Side-chain chemistry in a minibinder for an AsnC family regulator

The chemical problem at this site is to cover exposed hydrocarbon while accommodating the charged and polar groups around it. The target, an AsnC family transcriptional regulator from Actinomycetes, mixes both on a helical face and the neighbouring strands. The binder is a helical protein of 88 residues. Every structure and binding verdict here comes from computation, not experiment.

Target sequence: MEEAVGSGGPVTGGAWTFLSNHAHVLLCLADDPDQTLPVIAGRVGVTSRAVQLIMVDLIAGGYVERTKVGRRNHYRVNRDGLLRHPLEAGHRVGELIAALGSGGRDPGQGAVGGGDLGELPDQA

Starting binder: SALLEKYRRVARDYFDDRIDDMAASDAAERPGASEAELAALITDDDARDFVAFVRDHLLRKGLPMAQEIADVVEEEFYRLFREFRRSQ

The binder's first and third helices lie against target Leu53, Val56, Ile59 and Ala60, with target Arg49, Asp57, Arg66 and Lys68 nearby. Each mutant is made from, and compared with, the best design so far, which I call the working design. Substitutions are always in the binder.

We begin with D17F/A23L, both in helix 1. Asp17 touches target Leu37, forms a salt bridge with Arg66 and hydrogen bonds to Asn73 and Tyr75, while Ala23 has no persistent contact. Predicted binding is far better, and this mutant becomes the working design. Phe17 spreads across target Leu37, Gln52, Met55, Val56, Ile59, Arg66 and Tyr75, whereas Leu23 stays clear. Burial of the ring is the likely benefit, although this pair alone cannot apportion credit.

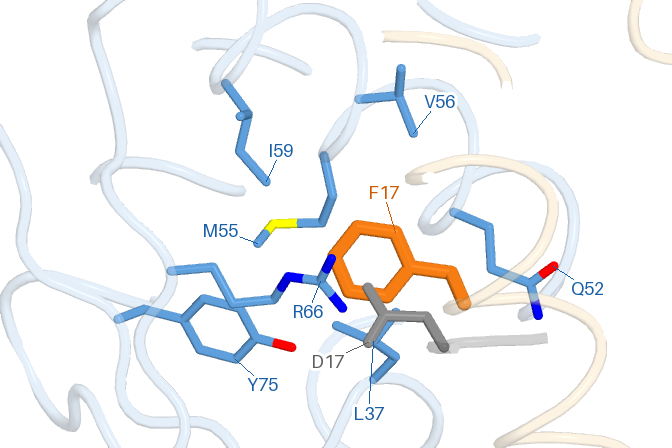
D17F, with the old side chain in gray, the new one in orange, and target residues including Leu37, Met55, Ile59 and Arg66 in blue. These views use one predicted model apiece and draw its polar contacts as dashes; the description keeps to bonds found in a majority of the models.

K6I/F53L changes Lys6, which hydrogen bonds to the backbone of target Ala60, and Phe53 in helix 3, which rests on target Val5, Arg49, Ala50 and Leu53. Modelled binding is essentially unaffected, so the working design stays. The pose shifts, Ile6 lets go, and the new leucine meets target Arg49, Gln52 and Leu53. Neither original side chain seems indispensable.

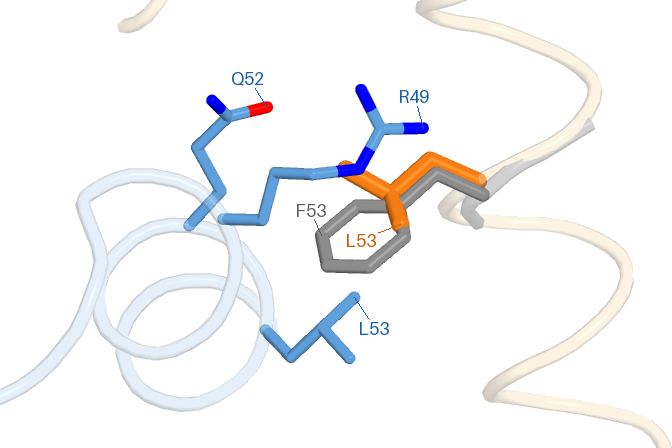
F53L near target Arg49, Gln52 and Leu53, with the old binder overlaid on the new pose.

R18K alters a helix 1 arginine that lies against target Arg49 despite their like charges. Computed binding deteriorates. Lys18 only grazes target Gln52. Since the charge is conserved, I suspect that arginine's reach or its flat guanidinium group matters.

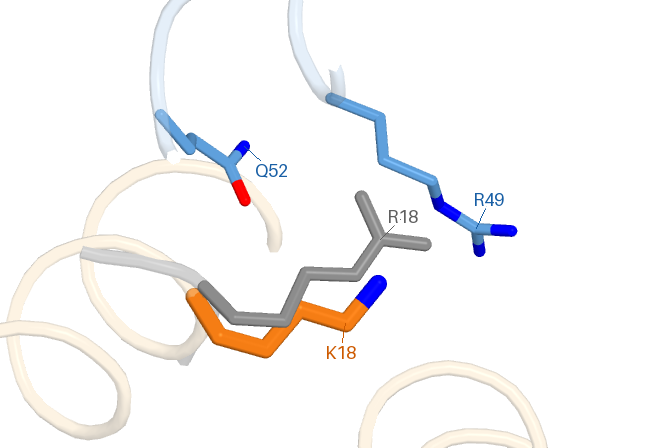
R18K beside target Arg49 and Gln52.

In V10W/D16E, again on helix 1, the original valine brushes target Val56 and Ala60, and the aspartate pairs with target Arg66. The mutant is predicted to bind far worse. No reliable pose emerges, so there are no new contacts to read. Tryptophan may be too bulky here, but the longer acid could also contribute.

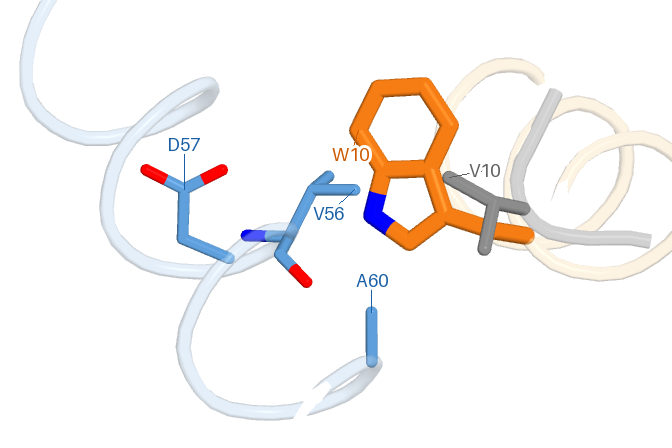
V10W superposed on the earlier pose, with target Val56, Asp57 and Ala60.

F17S/D20L replaces the ring lying between target Leu37 and Ile59, along with a helix 1 aspartate paired with target Lys68. Expected binding suffers severely. The binder cannot be placed with confidence, plausibly because it gives up a broad nonpolar contact and a salt bridge together.

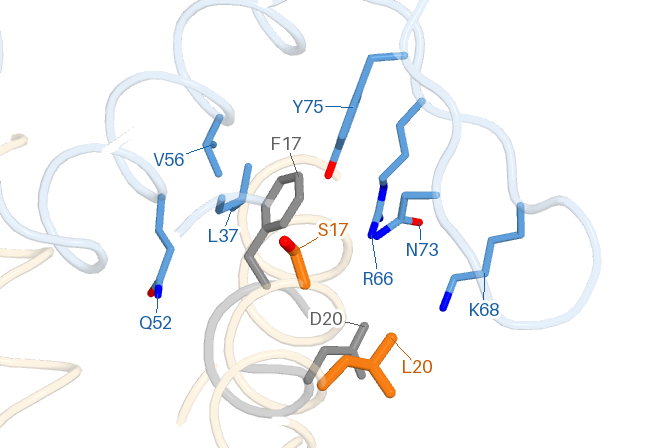
F17S/D20L superposed on the earlier pose, with target Leu37, Arg66, Lys68 and their neighbours.

F17N/A52R changes the same ring, plus a helix 3 alanine with no regular target partner. Predicted binding falls sharply. Asn17 touches target Leu37 and hydrogen bonds to Asn73 and Tyr75, while Arg52 finds no partner. Those hydrogen bonds apparently do not repay the lost packing, though an indirect cost of the arginine remains possible.

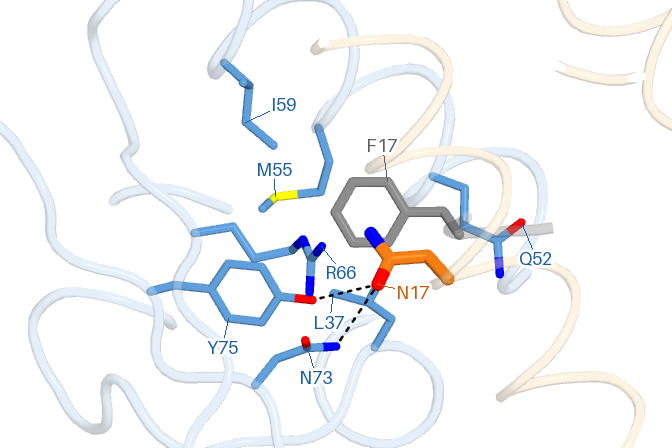
F17N among target residues including Leu37, Asn73 and Tyr75.

V10W/H57V combines the change beside target Val56 and Ala60 with one in helix 3, where His57 contacts target Val5 and Leu53 and hydrogen bonds to Asp57. Binding is computed to be far worse. Again there is no trustworthy pose. Both Trp10 mutants behave alike, which suggests crowding, but neither isolates that substitution.

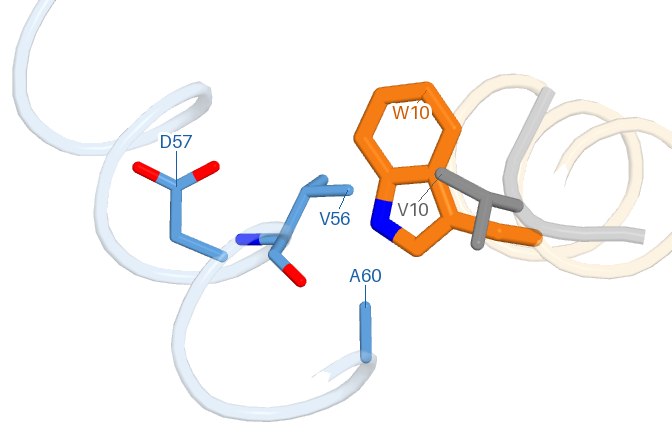
V10W near target Val56, Asp57 and Ala60, with the mutant overlaid on the earlier pose.

Y14F/F17L alters neighbouring helix 1 aromatics: Tyr14 on target Leu53 and Val56, and Phe17 on its broad patch. Modelled binding suffers greatly. In a shifted pose, Phe14 meets target Gln52 and Val56, and Leu17 keeps only Leu37, Arg66 and Tyr75. Hydrophobicity alone may be insufficient at position 17, although the missing tyrosine hydroxyl could share the blame.

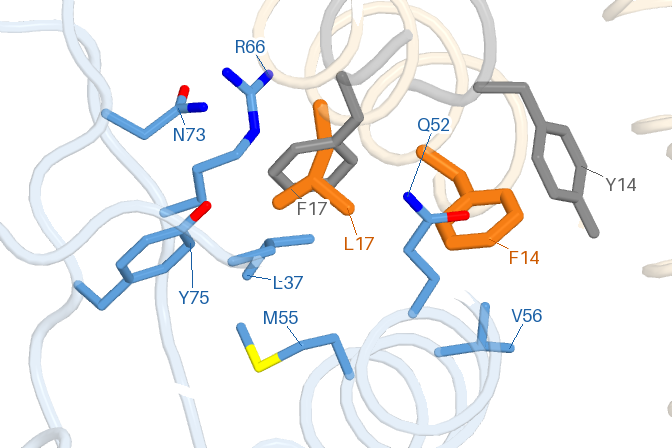
Y14F/F17L with target residues including Leu37, Gln52, Val56 and Tyr75.

K6L/D20L puts leucines in place of the lysine bonded to target Ala60 and the aspartate paired with target Lys68. Predicted binding declines. Leu6 merely skims target Ala60, and Leu20 hardly reaches target Asn73. Because Lys6 was replaceable in K6I/F53L, the lost salt bridge is the likelier cause.

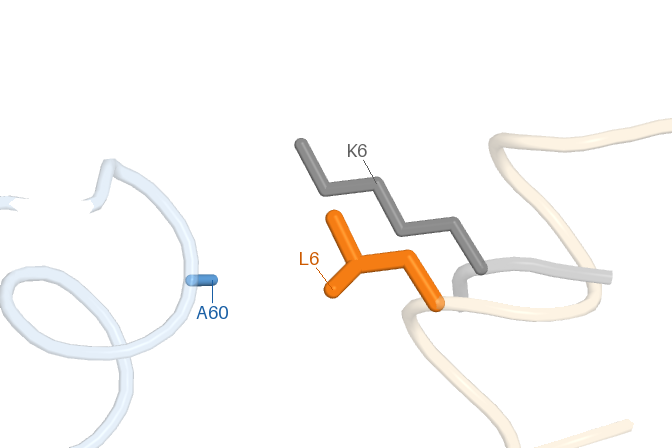
K6L beside target Ala60.

F17D exchanges the ring on the target's Leu37 and Ile59 patch for the starting aspartate, keeping binder Leu23. This mutant is expected to bind worse than the working design. Asp17 recovers its salt bridge to target Arg66 and hydrogen bonds to Asn73 and Tyr75, but loses Gln52, Met55, Val56 and Ile59. This isolates an advantage for phenylalanine, presumably from its wider packing.

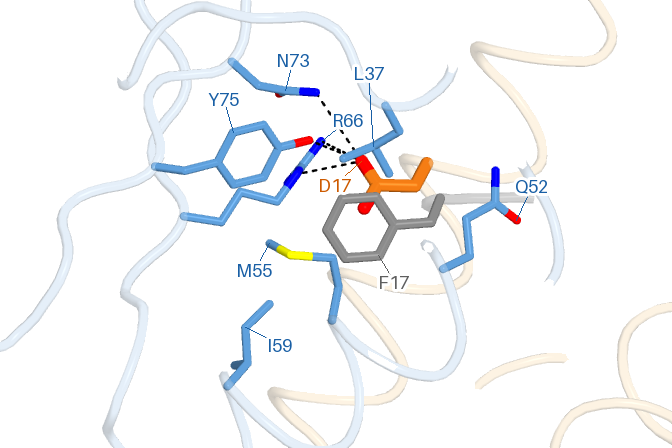
F17D among target residues including Arg66, Asn73 and Tyr75.

F53Y/F84W changes the ring on target Val5, Arg49, Ala50 and Leu53, and a helix 4 ring with no lasting target contact. Computed binding improves, and both substitutions enter the working design. Tyr53 touches just target Arg49 and Leu53, and Trp84 remains off the interface. The contacts do not explain the gain or show which substitution supplies it.

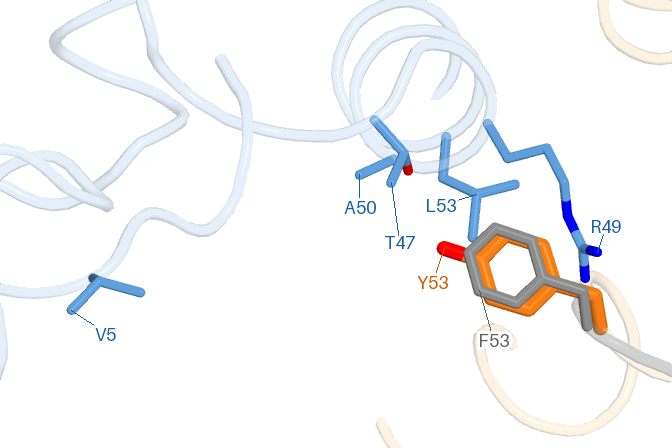
F53Y with target Val5, Thr47, Arg49, Ala50 and Leu53.

K6R/D13V revisits the lysine at target Ala60 and replaces Asp13, a helix 1 partner of target Arg66. Predicted binding drops steeply. Arg6 makes no stable contact, and Val13 leans on target Ile59. Given the earlier tolerance at position 6, I would suspect the loss of the Arg66 salt bridge first.

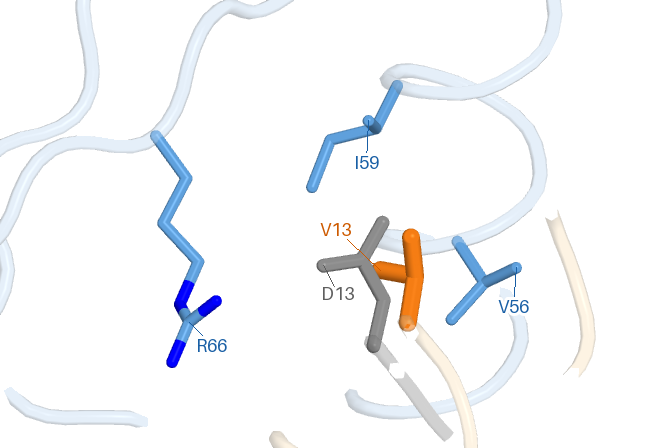
D13V with target Val56, Ile59 and Arg66.

D16S/E35K changes two acids: Asp16, paired with target Arg66, and Glu35 in helix 2, in glancing contact with target Arg71. The mutant's modelled binding is far worse. Ser16 scarcely reaches Arg66, Lys35 has no steady partner, and binder Asp20 loses its bridge to target Lys68. Making the binder more positive probably suits this basic region poorly, though the two effects are not separated.

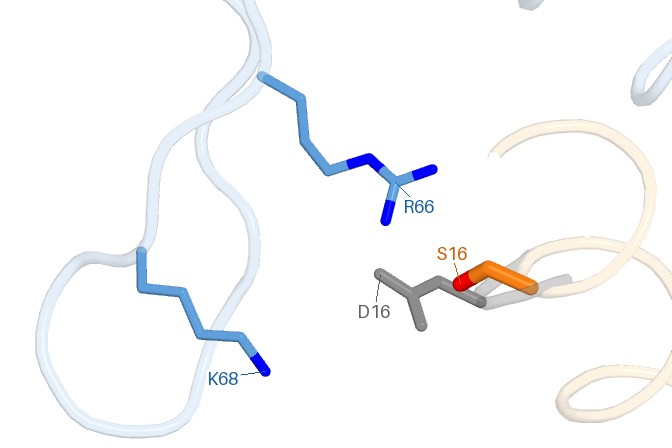
D16S beside target Arg66 and Lys68.

F50S puts a small polar residue in helix 3 where phenylalanine touches target Leu53. Expected binding improves, and the substitution is carried forward. Ser50 has no consistent contact itself, but binder Tyr7 now reaches target Ala60 and Val10 packs against target Val56 and Ile59, while Phe17 gives up Val56. Removing the ring may let helix 1 settle more favorably.

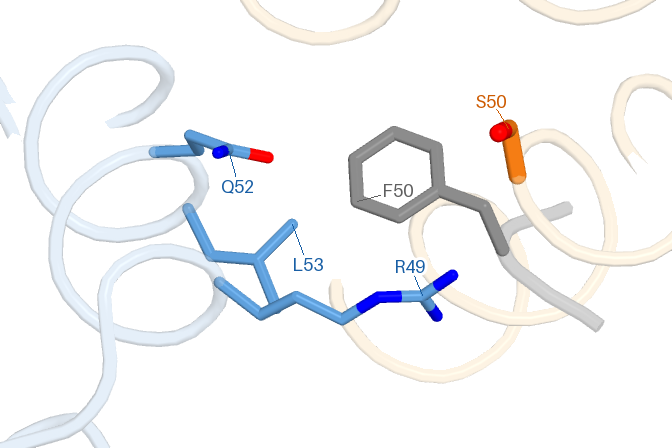
F50S near target Arg49, Gln52 and Leu53.

In F17E/K61Y, the starting point is Phe17 on target Leu37, Gln52, Met55, Ile59 and Arg66, and Lys61 of helix 3 paired with target Asp57. Computed binding weakens. Glu17 contacts target Leu37 and Arg66 and hydrogen bonds to Tyr75, while Tyr61 touches Asp57 without a salt bridge. Reduced coverage at position 17 would fit the other replacements there, although Tyr61 may contribute.

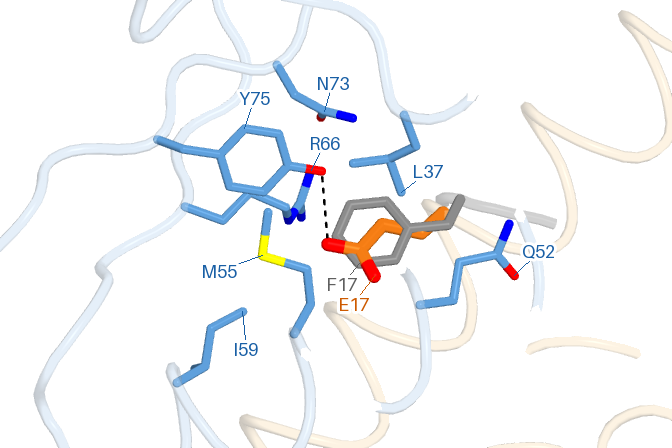
F17E among target residues including Leu37, Arg66 and Tyr75.

H57K replaces a histidine that nestles against target Val5, Leu53 and Asp57, hydrogen bonding to Asp57 and the Leu53 backbone. The mutant is predicted to bind far worse. It has no dependable pose, even though lysine could in principle pair with the aspartate. The compact imidazole probably offers a combination of shape and hydrogen bonding that neither lysine nor the earlier valine reproduces.

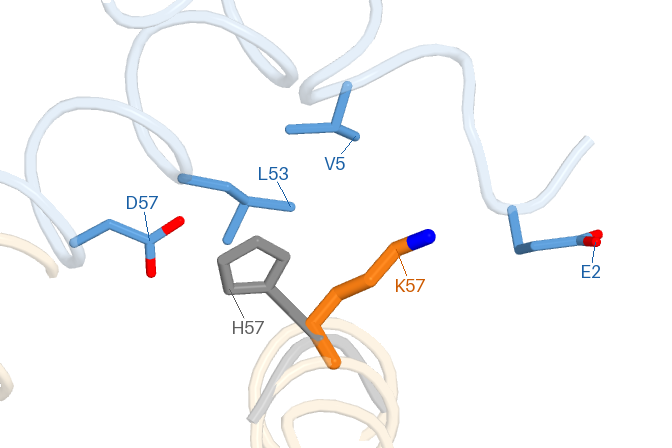
H57K superposed on the earlier pose, with target Glu2, Val5, Leu53 and Asp57.

Y53E/K61N changes the tyrosine on target Arg49 and Leu53 and the lysine paired with target Asp57. Modelled binding is little affected, and the working design is retained. Glu53 forms a salt bridge with Arg49 and still touches Leu53, while Asn61 hydrogen bonds to Asp57. One bridge may offset the other, or both positions may simply be tolerant.

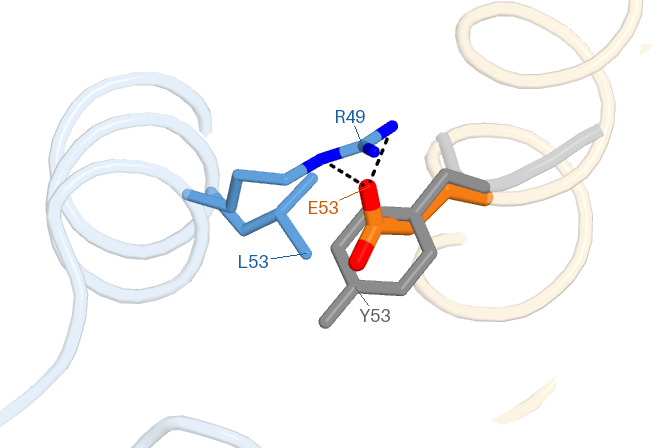
Y53E beside target Arg49 and Leu53.

Y53R places a positive charge where that tyrosine meets target Arg49 and Leu53. Predicted binding holds about steady, so tyrosine stays. Arg53 lies against Arg49 despite the like charge and loses Leu53. With either charge accepted, electrostatics at this position seems to matter little.

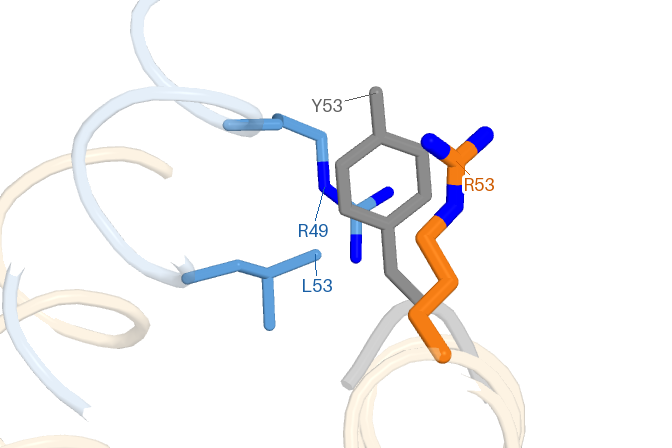
Y53R beside target Arg49 and Leu53.

The best design overall carries D17F/A23L/F50S/F53Y/F84W. Its interface is confidently modelled, and it is predicted to bind far better than the start.

Final binder: SALLEKYRRVARDYFDFRIDDMLASDAAERPGASEAELAALITDDDARDSVAYVRDHLLRKGLPMAQEIADVVEEEFYRLFREWRRSQ

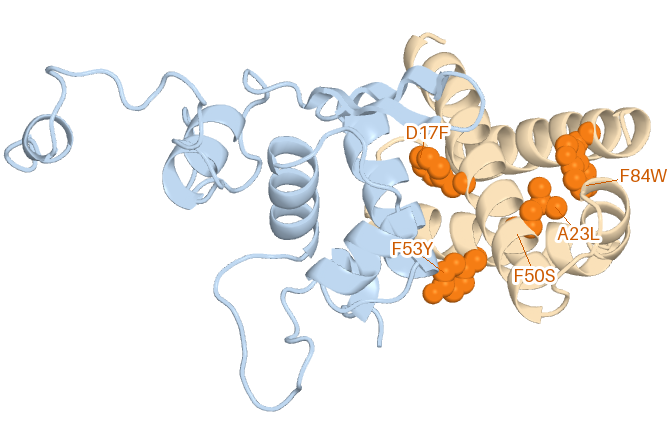
The final complex, with the target in pale blue, the binder in pale orange and the side chains that differ from the start as orange spheres.

For this target, the predictions favor phenylalanine at binder position 17, covering target Leu37, Met55 and Ile59, and histidine at 57, bonded to target Asp57 and the Leu53 backbone. They prefer arginine to lysine at 18 and serine to phenylalanine at 50. Single substitutions support each of these choices. Paired substitutions suggest keeping acids at 13, 16 and 20, near target Arg66 and Lys68, and keeping the modest Val10 and the aromatic Tyr14 against the target helix.

Binder position 53 accepts varied chemistry, and positions 6 and 61 appear to allow some latitude. The predictions argue against small or polar residues at 17 and lysine at 57 and, less directly, against tryptophan at 10 or stripping negative charge from the surface that faces the target's basic strand residues.